Mutations in a minibinder against a DUF4996 domain-containing protein

The target is a DUF4996 domain-containing protein from Hyphomicrobiales, of which the sequence here may be a single domain. The site combines beta strands, which pair with strands of a 65-residue minibinder, and largely hydrophobic patches on neighboring helices.

Target sequence: MLPEVMALARSMGVDRQVDYWGDLKTEADLSWIRKEVEPHGVLFMAKARLDHPDADRQLDLLFKLCPALCEIYFDRLDQVAALKDRCSDAGIALWYNTRDPVSCAGFTDTAALKDPEAIWGRLIDAVISAIQTDHAELLKAFVAHRAKNTESP

Starting binder: MDFSPDELVIIENAHGAFSKDPDGLDTLDLDELTEDHFKGVPENILILIGINEDGQLEIEYLEVH

Computed backbone of the complex, before any changes:
């Protein structure tokens, strides 16, 4: 499946815009990604569920692969904060989706519209570096305003 | 399009621009994939592709700000 998808994307000139996402839950997944995904030069986004009983196994596999991107799910944001130095050292950007149908642990777009600092601000401080939202213009304004207010001599 | 743990990237679903689903998620078999799924897609659109439990492609179009 992936070779056919990538061949078409290349023929249309968009292959460098393709991001493949998939499971990284087993050693077989890791082997498949290294063998079948990485040779195409396609961006791979892992998913890590810190709200799941095998979270430690998923994290072990994540840091064996060190993908550029990982979408993260959690019960509490402090679970993510504990990973920040390790992810930074490994070059892994953490992705979080605040869209109401997808979001977890109360970190939602609806909540962010009521209190942007409590949601978007806390996510940024936990070193979430990719935020997917239905309110991109409002998040951009929040980030710009926040940066202006945190700059000091 | 590069991602870094040190730089914030803001992403929004490109609703209706390149997808028939108003939520911006297309589900299709491989033989339904055509040039139209990739034709005219701007450089600031990330094409997120996955495979679901039924073996079908899931395609999302994401605007990178």
């Amino acid at each position: 499946m992936l070779p056919e998808v990538m061949a078409l994307a290349r023929s249309m000139g968009v292959d460098r815009q393709v991001d493949y996402w998939g499971d990284l839950k087993t050693e077989a997944d890791l082997s498949w990604i290294r063998k079948e995904v990485e040779p195409h030069g396609v961006l791979f986004m892992a998913k890590a569920r810190l709200d799941h009983p095998d979270a430690d196994r998923q994290l072990d596999l994540l840091f064996k692969l060190c993908p550029a991107l990982c979408e993260i799910y959690f019960d509490r944001l402090d679970q993510v904060a504990a990973l920040k130095d390790r992810c930074s050292d490994a070059g892994i950007a953490l992705w979080y989706n605040t869209r109401d149908p997808v979001s977890c642990a109360g970190f939602t777009d609806t909540a962010a519209l009521k209190d942007p600092e409590a949601i978007w601000g806390r996510l940024i401080d936990a070193v979430i570096s990719a935020i997917q939202t239905d309110h991109a213009e409002l998040l951009k304004a929040f980030v710009a305003h926040r940066a202006k207010n945190t700059e000091s001599p | 399009m590069d991602f870094s743990p040190d730089e914030l990237v803001i992403i929004e679903n490109a609703h209706g621009a390149f997808s028939k689903d108003p939520d911006g998620l297309d589900t299709l078999d491989l033989d339904e994939l055509t040039e139209d799924h990739f034709k005219g897609v701007p450089e600031n659109i990330l094409i997120l592709i996955g495979i679901n439990e039924d073996g079908q492609l899931e395609i999302e179009y994401l605007e990178v700000h």

All structures and changes in binding described here are computed, not measured.

Round 1 introduces I11M+I45T+E60R into the binder, and predicted binding is stronger. Binder R60 lies against target W21, plausibly a cation-aromatic interaction, whereas the glutamate only grazed target Q132. Binder M11 keeps its strand pairing and its contacts with target W95 and Q132 but loses packing on A130 and I131. Binder T45 retains a backbone hydrogen bond to target Q17. The contributions cannot be separated, and the combination becomes the current lead.

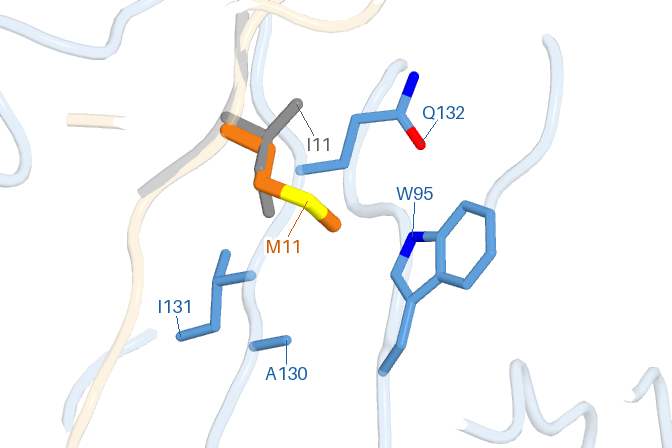
I11M beside target W95, A130, I131 and Q132, with the old side chain gray, the new one orange and target residues blue. Only one of the repeated predictions is pictured each time, with dashes for its possible hydrogen bonds; the discussion ignores those that don't recur across predictions.

In round 2, I49R scores below the current lead and is dropped. Backbone pairing with target D19 and W21 survives, but contact with target L2 is lost. A charged side chain probably suits the nonpolar surface around target V5 and V18 less well than isoleucine.

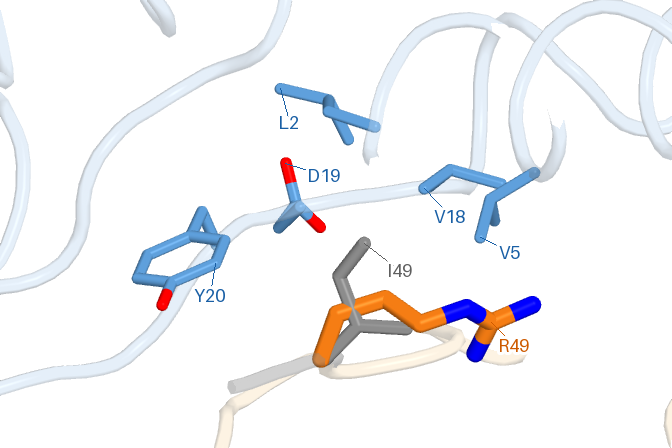
I49R with target L2, V5, V18, D19 and Y20.

Round 3 tests D23N+G50M+L57R+R60P, which reduces predicted binding and is discarded. Binder M50 gains packing against target W21, but binder P60 gives up contact with that ring, and binder R57 leaves target M1 and V5. Lost hydrophobic cover and a proline within a strand are both plausible costs.

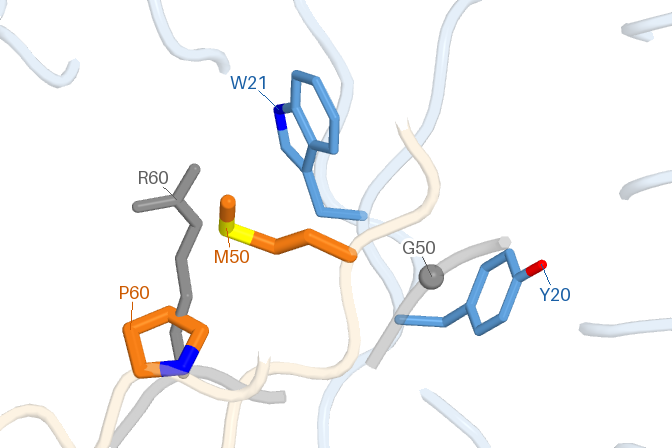
R60P and G50M near target Y20 and W21.

L62F, in round 4, is favored by the calculation and joins the current lead. Like the leucine, the phenylalanine touches target W95 and Q132, and its larger, flat ring may fit the tryptophan better. Elsewhere, binder M1 gains a backbone hydrogen bond with target R16, while binder E12 loses its bond to the backbone of target A136.

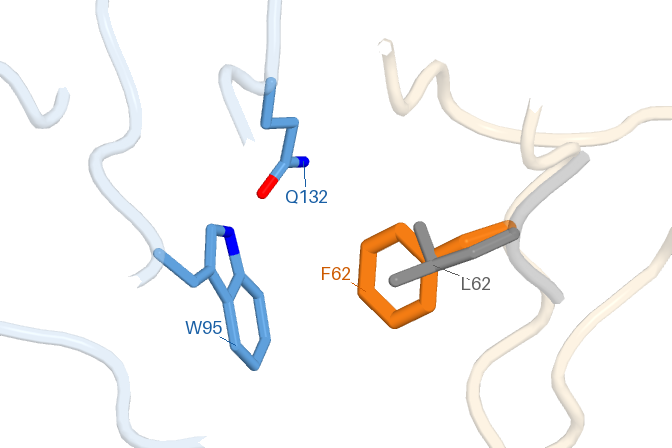
L62F beside target W95 and Q132.

With F3Y+L46I+I49V+R60Q in round 5, predicted binding is weaker, and the current lead stands. Binder Y3 adds a hydrogen bond to target D19, binder I46 rests against the same aspartate, and binder V49 preserves its strand pairing. However, binder Q60 does not hold the arginine's contact with target W21, a loss that may help outweigh the gains.

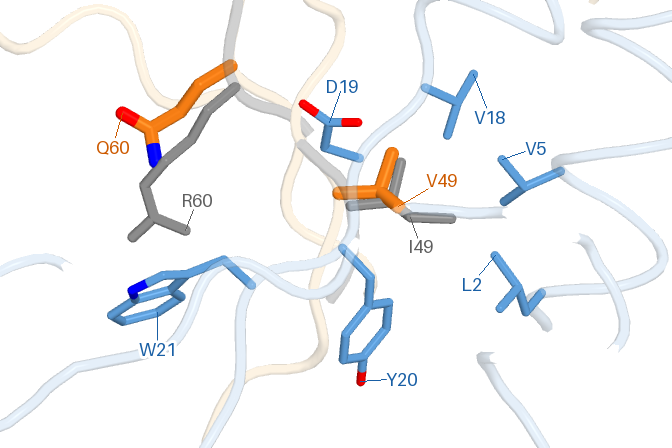
I49V and R60Q with target V5, V18, D19, Y20 and W21.

Round 6 combines P5A+D6E+F38V+K39A, and predicted binding is much weaker, so none is kept. Binder A5 makes a backbone hydrogen bond to target S129 but lacks the proline's packing against target C87, S88, G91 and I92. Binder V38 no longer reaches target A9, and binder A39 only brushes target M12. Shrinking side chains on separate patches probably leaves both underfilled.

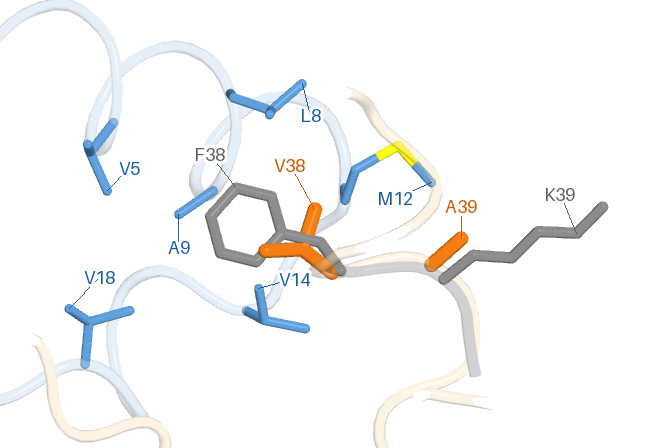
F38V and K39A with target L8, A9, M12 and V14.

Round 7 applies M11V+F18T+G50S+I51K, and predicted binding is improved, making this the current lead. Binder V11, a good strand former, keeps the methionine's contacts with target W95 and Q132, and binder S50 adds contact with target W21. Binder K51 retains target M1 but loses Y20, while binder position 18 stays off the interface. No single mutation can take the credit.

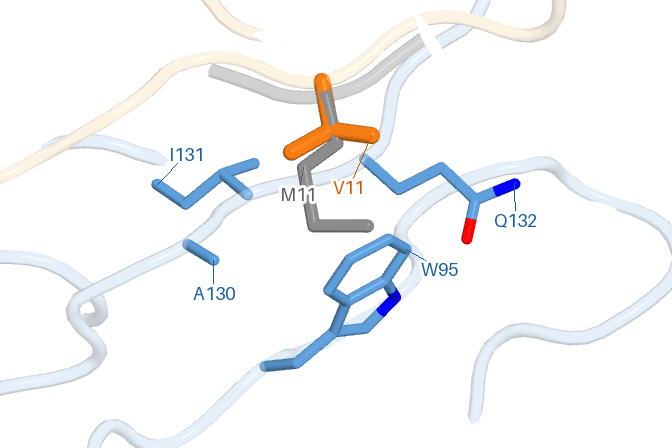
M11V beside target W95, A130, I131 and Q132.

In round 8, S4D+N13P+E58V is disfavored by the calculation and set aside. Binder N13 lay against target R99 and hydrogen-bonded to target Q132; proline does neither and may distort the strand. Binder position 4 remains marginal to the interface, and position 58 outside it.

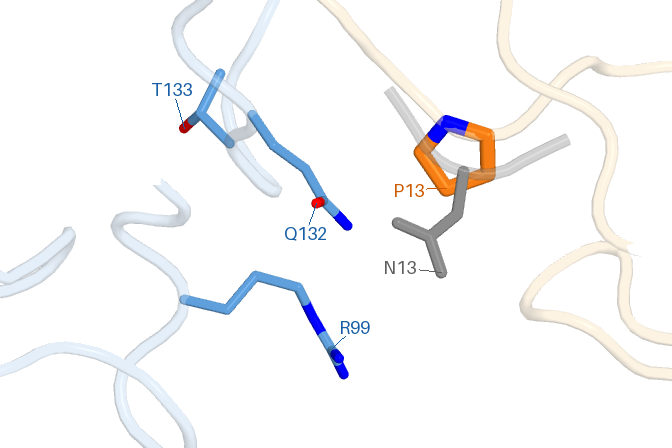
N13P near target R99, Q132 and T133.

F3I+D6Y+E43N leaves predicted binding essentially unchanged in round 9 and is not adopted. Binder I3 keeps target L69 and trades W95 for A93, while binder Y6 gains packing and a hydrogen bond at target S88. Binder P5 loses contact with target S88 and I92, so gains and losses may cancel.

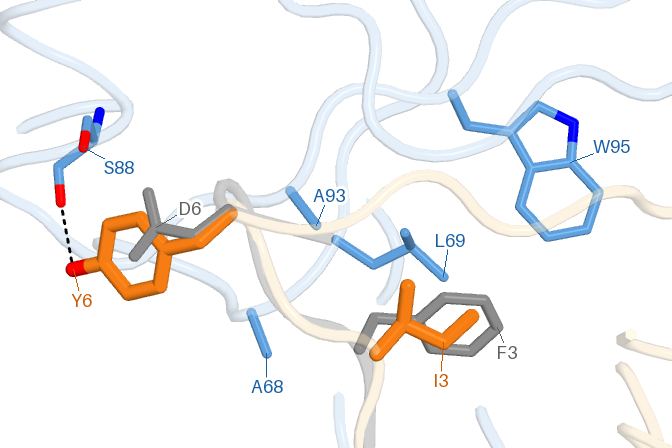
F3I and D6Y with target L69, S88, A93 and W95.

Round 10, L8Q+E12M+I47E, scores far below the current lead and is rejected. Binder Q8 hydrogen-bonds to the backbone of target S129 but loses target I131 and V143. Binder E47 keeps its strand pairing but no longer covers target V14 and V18, while binder M12 still touches target A136. Polar groups at these hydrophobic patches are the likely cost.

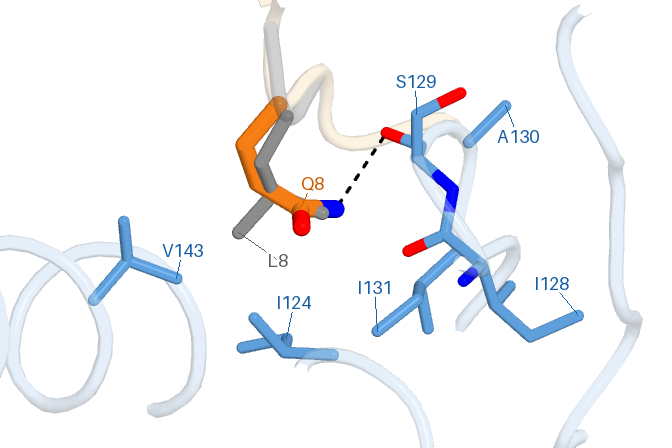
L8Q among target I124, S129, I131 and V143.

Round 11 tries L8I+L46I+S50F+F62L, and predicted binding is greatly reduced, leaving the current lead in place. Binder L62 loses target Q132, reversing a favored mutation, and binder M1 loses its hydrogen bonds to target R16 and D19. Yet binder I8, I46 and F50 keep their predecessors' partners, so the contacts do not readily explain the size of the drop.

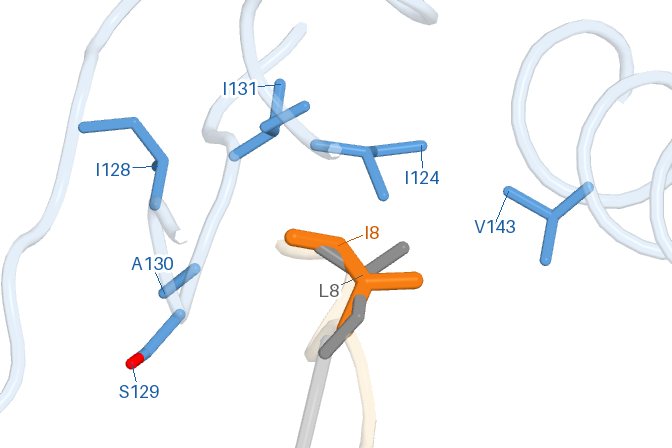
L8I among target I124, S129, A130, I131 and V143.

After D6K in round 12, predicted binding is about the same, and the aspartate stays. Either side chain merely skims target S88, which suggests that charge matters little at this edge of the site.

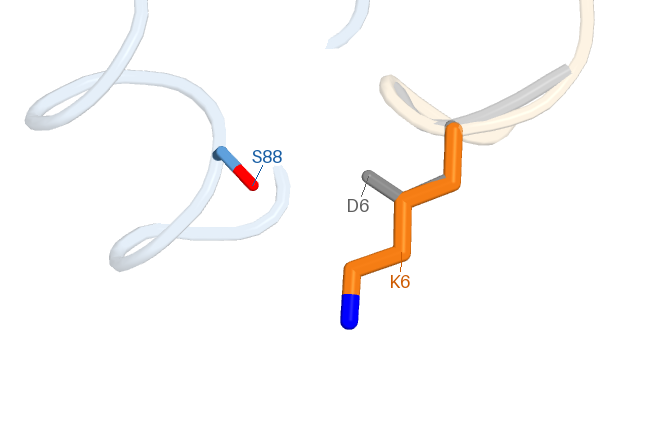
D6K near target S88.

For round 13, E7A+D23E+L46Q gives weaker predicted binding and is not retained. Binder Q46 forms hydrogen bonds to target Q17 and D19 but abandons the leucine's contact with target W95. Binder E23 preserves a salt bridge with target R99, and binder position 7 stays peripheral. The new polar bonds may not repay the lost hydrophobic packing.

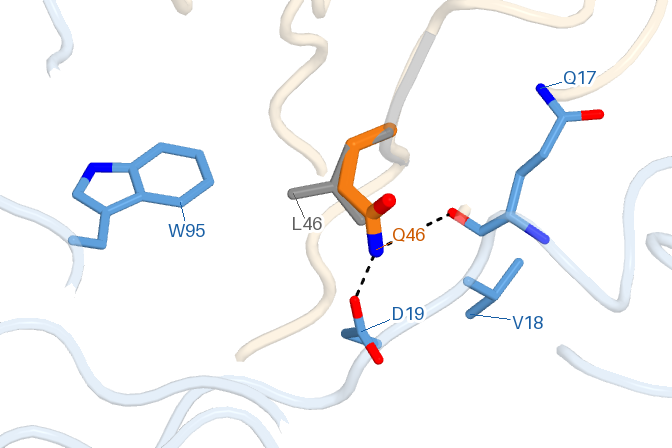
L46Q with target Q17, V18, D19 and W95.

Round 14 tests E58V alone, which scores about level with the current lead and is not kept. Neither side chain has a persistent contact with the target.

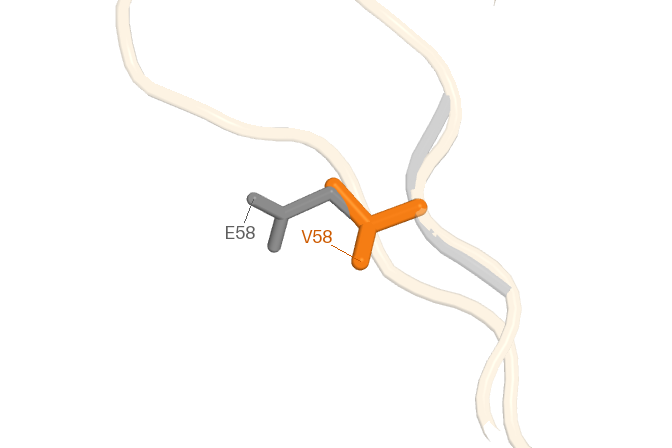
E58V, with no target residue near enough to be drawn.

In round 15, D36E makes no appreciable difference to predicted binding, and the aspartate remains. This binder loop position keeps its charge and stays out of the interface.

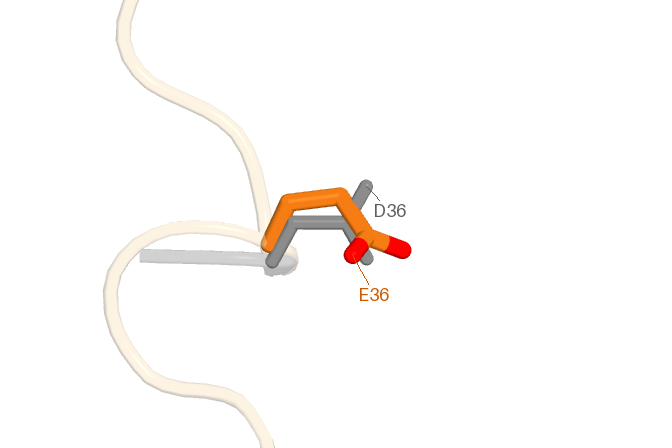
D36E, with no target residue close enough to show.

With S4D in round 16, predicted binding is roughly unchanged, and the serine is retained. Both side chains only graze target S129, and losses elsewhere, including that between binder F3 and target W95, appear tolerable. Since S4D and E58V are each neutral alone, N13P is the likeliest cause of the decline in round 8, although it is never tested by itself.

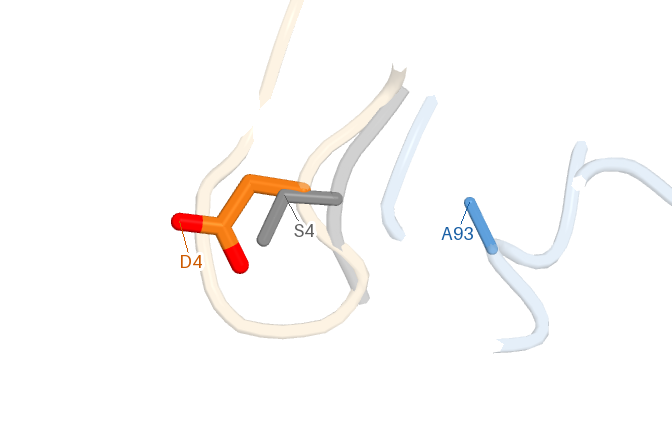
S4D near target A93.

The best design is the one from round 7, which differs from the start by I11V+F18T+I45T+G50S+I51K+E60R+L62F. Its predicted binding is much stronger than that of the starting binder, and its interface is modelled with confidence.

Final binder: MDFSPDELVIVENAHGATSKDPDGLDTLDLDELTEDHFKGVPENTLILISKNEDGQLEIRYFEVH

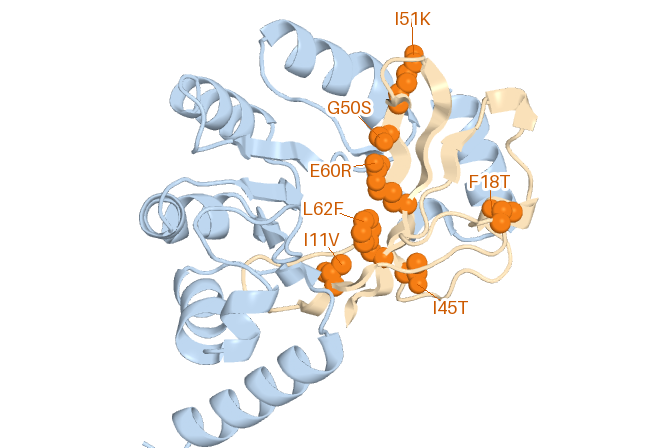
The final complex, with the target pale blue, the binder pale orange and side chains that differ from the start as orange spheres.

The predictions favor a binder that pairs its backbone with the target's strands: binder V9 and V11 with target S129, I131 and T133, and binder I47 and I49 with target Q17, D19 and W21. Around this frame they favor hydrophobic side chains, most directly isoleucine over arginine at binder position 49. Combined mutations suggest similar packing roles for binder P5, L8, F38, L46, I47 and L57. Beside target W95, phenylalanine scores above leucine at binder position 62. Less direct evidence supports binder R60 against target W21 and binder N13 at target R99 and Q132.

The calculation disfavors designs that put polar or charged residues on the hydrophobic patches, shrink the loop side chains that cover them, or place proline in the strands. Added hydrogen bonds do not rescue such designs, and the single mutations tried at peripheral binder positions 4, 6, 36 and 58 bring no predicted gain.